# Tuning a nanobody against a phage repressor

The surface this nanobody covers is mostly loop, with a little strand and a short helical stretch, and it mixes greasy side chains with charged ones. It belongs to a phage repressor from Aurantimonas sp. 22II-16-19i, of which the sequence here may be a single domain.

Target: MDVQASAGSGRIAHSETVDAFVAFQEAFLRSIGVNPAFGTILPVSGDSMYPTLSDQDQVLIDTSIDHVVDNALYAVVYSDLVLVKRVQLMRDGSIILSSDNKSAGYVDERVEPHELPSLHIVGRVKAHLRYM

Starting nanobody: QVQLQESGGGLVQAGGSLRLSCAASGTLSSLEWVGWYRQAPGKERELVAGIYSSGSTYYADSVKSRFTISRDNAKNTVYLQMNSLKPEDTAVYYCAALRFTKTFELYWGQGTQVTVSS

Predicted starting complex, target first:
Amino acid sequence: MDVQASAGSGRIAHSETVDAFVAFQEAFLRSIGVNPAFGTILPVSGDSMYPTLSDQDQVLIDTSIDHVVDNALYAVVYSDLVLVKRVQLMRDGSIILSSDNKSAGYVDERVEPHELPSLHIVGRVKAHLRYM
Amino acid sequence: QVQLQESGGGLVQAGGSLRLSCAASGTLSSLEWVGWYRQAPGKERELVAGIYSSGSTYYADSVKSRFTISRDNAKNTVYLQMNSLKPEDTAVYYCAALRFTKTFELYWGQGTQVTVSS
């Protein structure tokens, strides 16, 4: 996937495919439960998921999801923006898209049931890589 | 495709009871969340009760302790038991369901009238 995720900034960007240095070996992907055919890499921009994710982290996305795990981390498309958010399932059928960075004033986004068709789950974040 | 069909509405005296049914085509267990909404004349549609496939439930304050939502996956049906009915419960009742794949698919029934006479 050649798109860049914006963790709280709302920016959509395209990037060139990065060479084999960020590729995962098949055995590693299977060890974390990801079928290699459905794994993809997405860069993180911004700090809305700090300390879980940092700016310029790379995240591995499993695009083969068939359900949403409550309180798990997802790459989503909402309002034409690609975002990395924690997805919380509320009893009234709404969904909260929340930022893990609570100290920086990011506001949770409540998506009501009638608005949910505008939310698209790209995949579940399964791993991250940080340049050292 | 999921189709929802409500039944069980009607006319009832205040203090009475009704049980609404929402029958789903397809497997009910594939529906993440099912809710009952109601719409009274001149008012916006409001959520009354909801239930997840896990069994976790929601009730609006106006119906707590009087209404009970339940699901029977074997019959592909969600029920709303309405007790101690009041005239202000008069409305068209709709069931709605969310099916998750990679998007959230929202399905609505056609509605069933509930009229509570004083």

Residues are numbered sequentially along each chain, with no antibody numbering scheme. Every structure and every verdict on binding below is computed, and none is measured.

At the start, the nanobody's CDR1 and CDR2 loops cover the target's Met90 to Gly93. Its CDR3 reaches the target's Ile65 to Val68 loop and the stretch from His114 to Ile121. Each mutant makes one swap in the nanobody and is compared with the incumbent, the best design so far.

Mutant 1. Phe104His is predicted to destabilize the complex severely. This CDR3 phenylalanine rests against the target's Ile95, Leu116, Leu119 and Ile121, and with histidine no reliable binding mode emerges. A smaller, polar ring is probably a poor partner for such an oily patch.

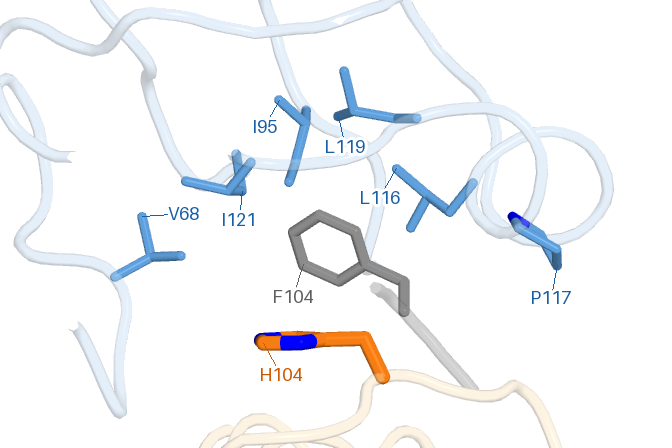
Phe104His laid onto the incumbent's pose near Ile95, Leu116, Leu119 and Ile121, with the old side chain gray, the new one orange and target residues blue. Only one of the repeated predictions is pictured each time, with dashes for its possible hydrogen bonds; the text goes by what most predictions agree on, which may be fewer bonds.

Mutant 2. Thr57Gln, in CDR2, leaves the modelled interaction about the same. Threonine only grazes the target's Arg91, while the glutamine hydrogen-bonds to it through its own backbone, and the nanobody's Phe104 picks up the target's Val68. These additions bring no clear benefit, so threonine stays.

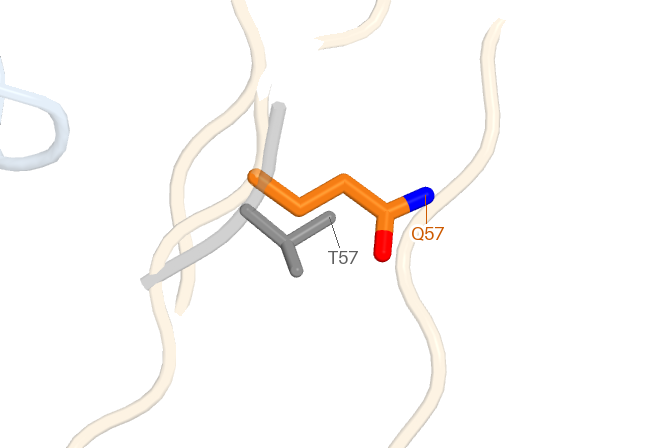
Thr57Gln, with no target residue close enough to be drawn.

Mutant 3. With Tyr58Met, the modelled interaction gets much weaker. The CDR2 tyrosine lies against the target's Arg91 and Asp92, whereas the methionine version cannot be placed with confidence. A flat, rigid ring may support this charged turn better than a flexible chain does.

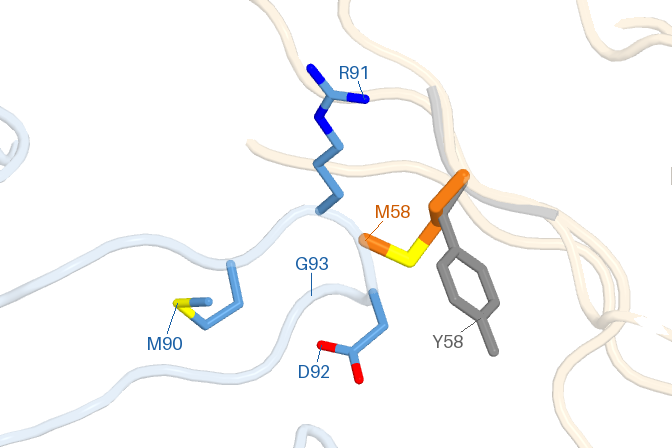
Tyr58Met laid onto the incumbent's pose beside the target's Met90 to Gly93.

Mutant 4. Phe100Leu underperforms in silico. From CDR3, the phenylalanine spans the target's Ile65, Asp66, His67, Val68 and Ile121. The leucine mutant has no dependable pose, which suggests that being hydrophobic is not enough here and that the ring's breadth matters.

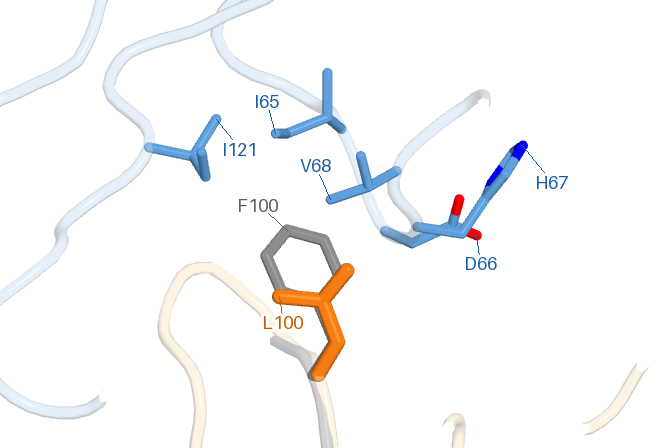
Phe100Leu laid onto the incumbent's pose near the target's Ile65 to Val68 and Ile121.

Mutant 5. Leu106Ile is predicted to destabilize the complex sharply. The CDR3 leucine touches only the target's His114, yet its isomer leaves the docking uncertain. The contacts do not explain so large an effect.

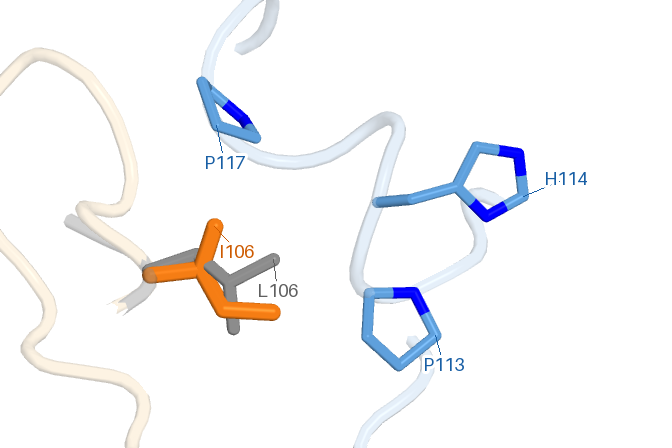
Leu106Ile laid onto the incumbent's pose near the target's Pro113, His114 and Pro117.

Mutant 6. Tyr52Phe underperforms by a wide margin in silico. The CDR2 tyrosine lies along the target's Met90 and Arg91 and hydrogen-bonds to the Met90 backbone. Phenylalanine keeps the ring, drops the hydroxyl and yields no trustworthy pose. The ring may sit poorly without its polar tip, though that does not show the hydrogen bond itself is required.

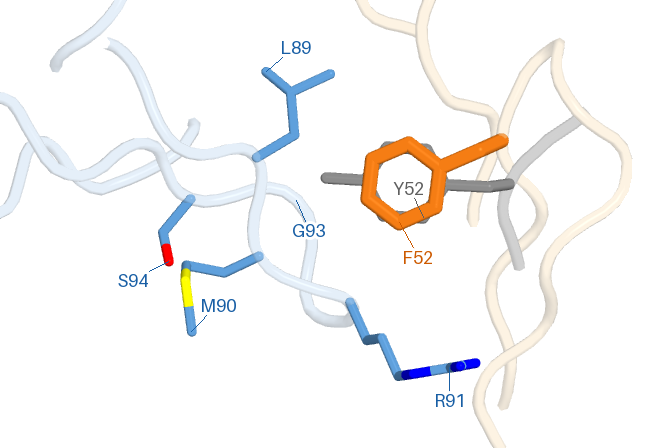
Tyr52Phe beside the target's Leu89, Met90 and Arg91.

Mutant 7. Phe104Asn makes the modelled interaction far weaker. A small amide replaces the ring that meets the target's Ile95, Leu116, Leu119 and Ile121, and no convincing complex results. As with histidine, the likely cost is polarity where the target offers hydrocarbon.

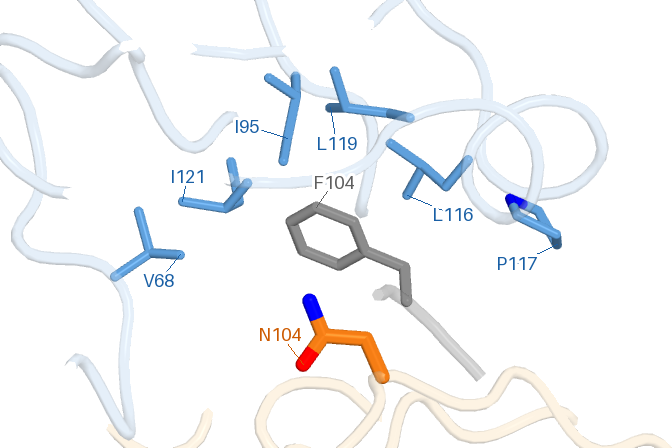
Phe104Asn laid onto the incumbent's pose near the target's Ile95, Leu116, Leu119 and Ile121.

Mutant 8. Phe100Pro is predicted to destabilize the complex greatly, more than leucine does at this position. The nanobody's placement is again unresolved. Proline lacks the reach to cover the target's Ile65 to Val68 loop, and it may also distort CDR3 by restricting the backbone.

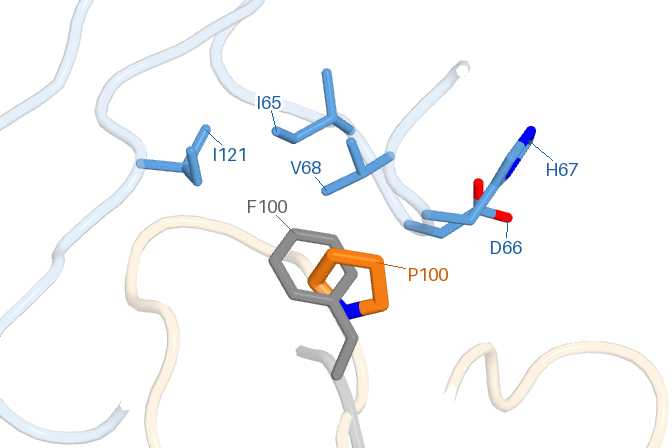
Phe100Pro near the target's Ile65 to Val68 and Ile121.

Mutant 9. Tyr52Leu outperforms the incumbent in silico. Leucine gives up the hydrogen bond to the target's Met90 but still touches Met90 and Arg91, and it adds Leu89. Elsewhere, the nanobody's Ser56 settles against the target's Arg91 and its Phe104 against Val68. So the hydrogen bond is dispensable, and a compact, branched side chain seems to fit this strand better than either ring. Leu52 is carried forward.

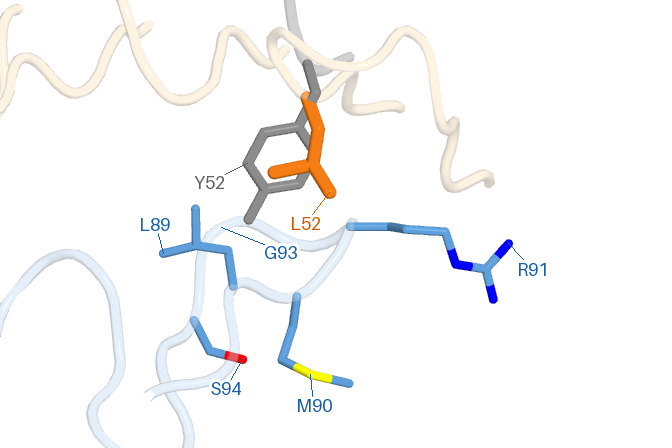
Tyr52Leu beside the target's Leu89, Met90 and Arg91.

Mutant 10. Ser56Pro, in CDR2, performs about as well as the incumbent in silico. Serine leans on the target's Arg91, while proline scarcely reaches it, and the nanobody's Lys102 loses a hydrogen bond to the target's Val122 backbone. Neither loss seems to matter much, and serine remains.

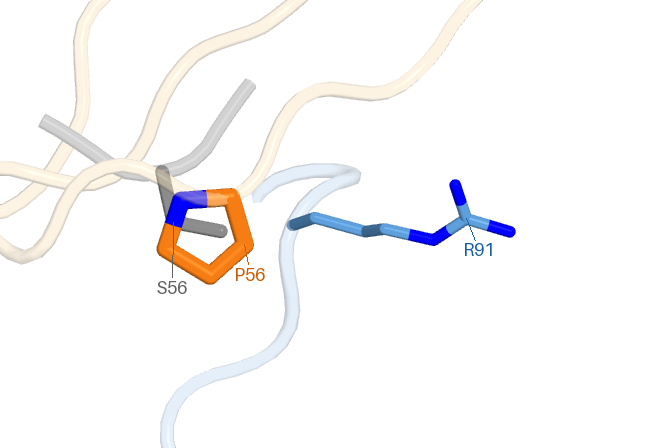
Ser56Pro next to the target's Arg91.

Mutant 11. With Lys102Leu, the modelled interaction gets weaker. The CDR3 lysine hydrogen-bonds to the target's Thr63, His120, Ile121 and Val122. Leucine keeps only the backbone bond with Ile121, and rests against that residue and Ile65. Meanwhile the nanobody's Phe100 leaves the target's Ile65, Asp66 and His67 for Leu89 and Ile95. Displacing that ring may be the real cost.

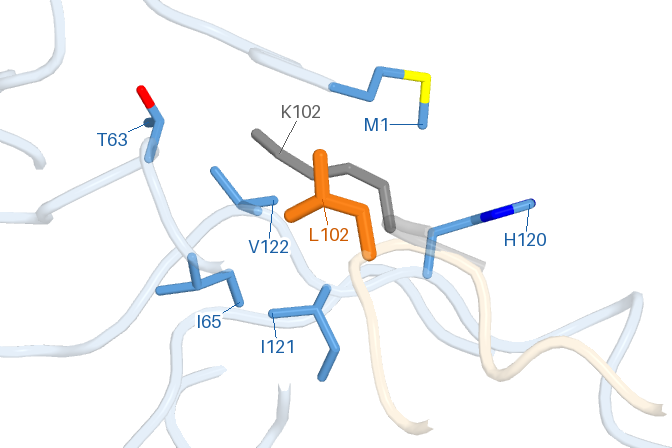
Lys102Leu among the target's Thr63, Ile65, His120, Ile121 and Val122.

Mutant 12. Lys102Gly is predicted to stabilize the complex. Glycine forms none of lysine's hydrogen bonds and merely brushes the target's Ile65 and Ile121. The nanobody's Thr103 and Phe104 also lose the target's His120 and Leu119, respectively. In exchange, its Glu32 meets the target's His67 and bonds to the Val68 backbone, and its Leu106 touches His114. Unlike leucine, glycine leaves Phe100 in place, and its flexibility may help CDR3 settle. Gly102 joins Leu52 in the incumbent.

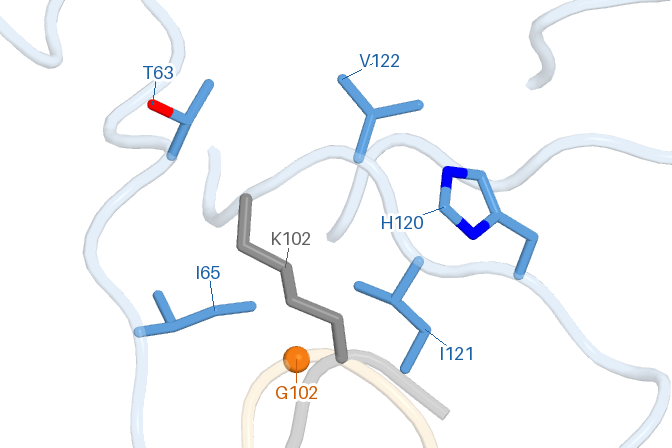
Lys102Gly among the target's Thr63, Ile65, His120, Ile121 and Val122.

Mutant 13. Gly50Phe heavily underperforms in silico. This CDR2 glycine lies just within reach of the target's Arg91, and the mutant finds no credible pose. There is probably no room for a ring among the nanobody side chains already gathered around that turn.

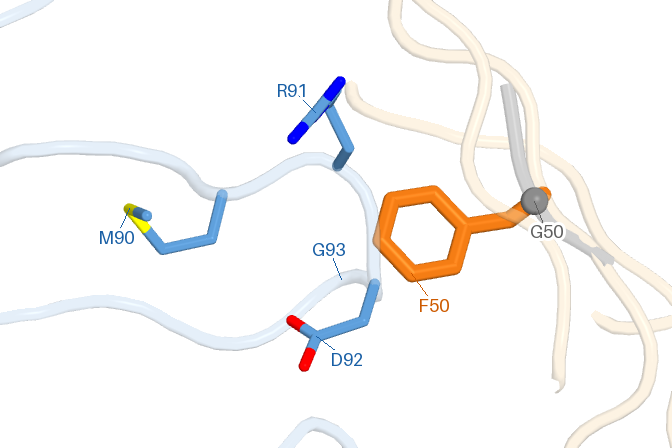
Gly50Phe laid onto the incumbent's pose beside the target's Met90 to Gly93.

Mutant 14. With Glu32Tyr, in CDR1, the modelled interaction gets stronger. Glutamate's contacts with the target's His67 and Val68 give way to a tyrosine resting on Leu89, and the nanobody's Phe104 regains the target's Leu119. Covering a hydrophobic residue appears to be worth more here than the hydrogen bond it replaces. Tyr32 is kept.

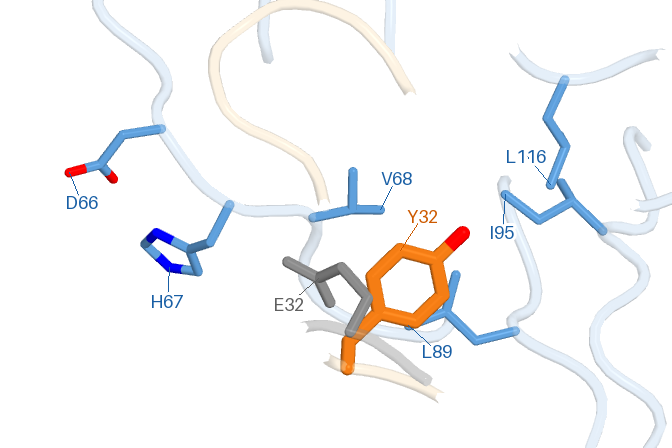
Glu32Tyr near the target's His67, Val68 and Leu89.

Mutant 15. Phe104Pro is predicted to destabilize the complex markedly. Proline holds on to the target's Leu116 and Leu119 but loses Val68, Ile95 and Ile121. The nanobody's Tyr32 gains the target's Gly93 and Ile95, while its Phe100 abandons Ile65, Asp66 and His67 for Leu89. The neighbouring rings seem to drift toward the vacated space without making up for it. Since proline is largely nonpolar, this patch probably needs bulk as well as grease.

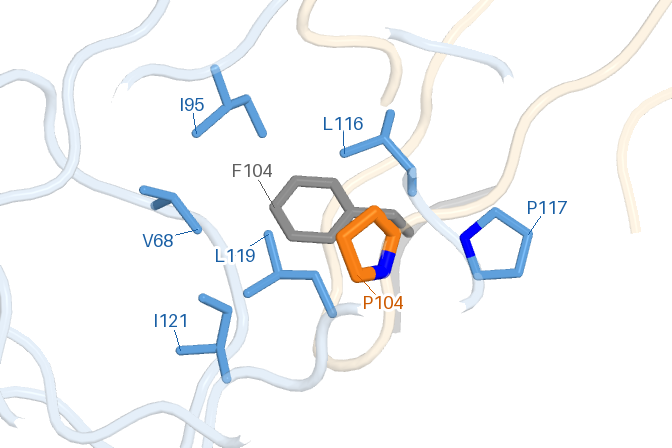
Phe104Pro near the target's Val68, Ile95, Leu116, Leu119 and Ile121.

Mutant 16. Ser56Asn has no clear effect on predicted stability. Both small polar residues touch the target's Arg91, and together with the proline result this suggests a tolerant position. Serine stays.

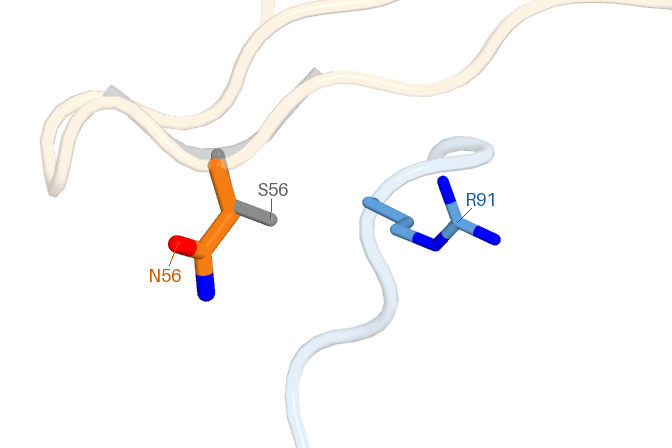
Ser56Asn next to the target's Arg91.

Mutant 17. Leu106Val leaves the modelled interaction essentially unchanged. The contact moves from the target's His114 to Pro117, and leucine is retained. Valine branches near the backbone just as isoleucine does, so branching alone cannot explain mutant 5, which was also built on a different incumbent.

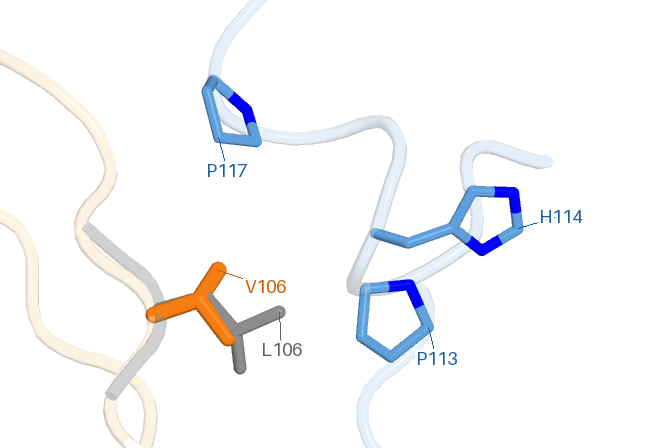
Leu106Val near the target's Pro113, His114 and Pro117.

The best design overall is mutant 14, which carries Glu32Tyr + Tyr52Leu + Lys102Gly. It far outperforms the starting nanobody in silico, and its interface is predicted with confidence.

Final nanobody: QVQLQESGGGLVQAGGSLRLSCAASGTLSSLYWVGWYRQAPGKERELVAGILSSGSTYYADSVKSRFTISRDNAKNTVYLQMNSLKPEDTAVYYCAALRFTGTFELYWGQGTQVTVSS

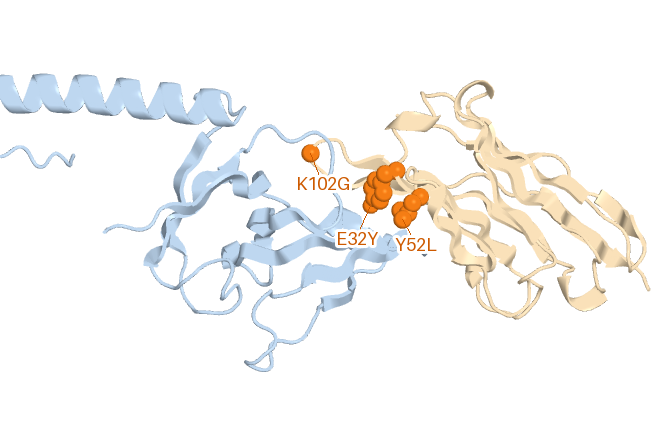
The final complex, with the target pale blue, the nanobody pale orange and side chains that differ from the start as orange spheres.

The predictions favor a binder with two large aromatic anchors in CDR3. Phe104 covers the target's hydrophobic Val68, Ile95, Leu116, Leu119 and Ile121, while Phe100 spans its Ile65 to Val68 loop. Between them, glycine is preferred at position 102, even at the price of several hydrogen bonds.

The target's Leu89 to Gly93 segment is the other main hold. There the predictions favor tyrosine at nanobody position 32 and leucine at 52, both covering Leu89, with Tyr58 against the target's Arg91 and Asp92. The nanobody's Trp33, Leu47 and Leu98 also make contact, but no swap tests them. Positions 56 and 57 tolerate the changes tried, and 106 accepts leucine or valine.

The choices to avoid, by these predictions, are smaller or polar replacements for either anchor, bulk at 50, phenylalanine at 52, methionine at 58, leucine at 102 and possibly isoleucine at 106. All three retained swaps give up a hydrogen bond, which suggests that this target cares more about a close hydrophobic fit than about extra polar contacts.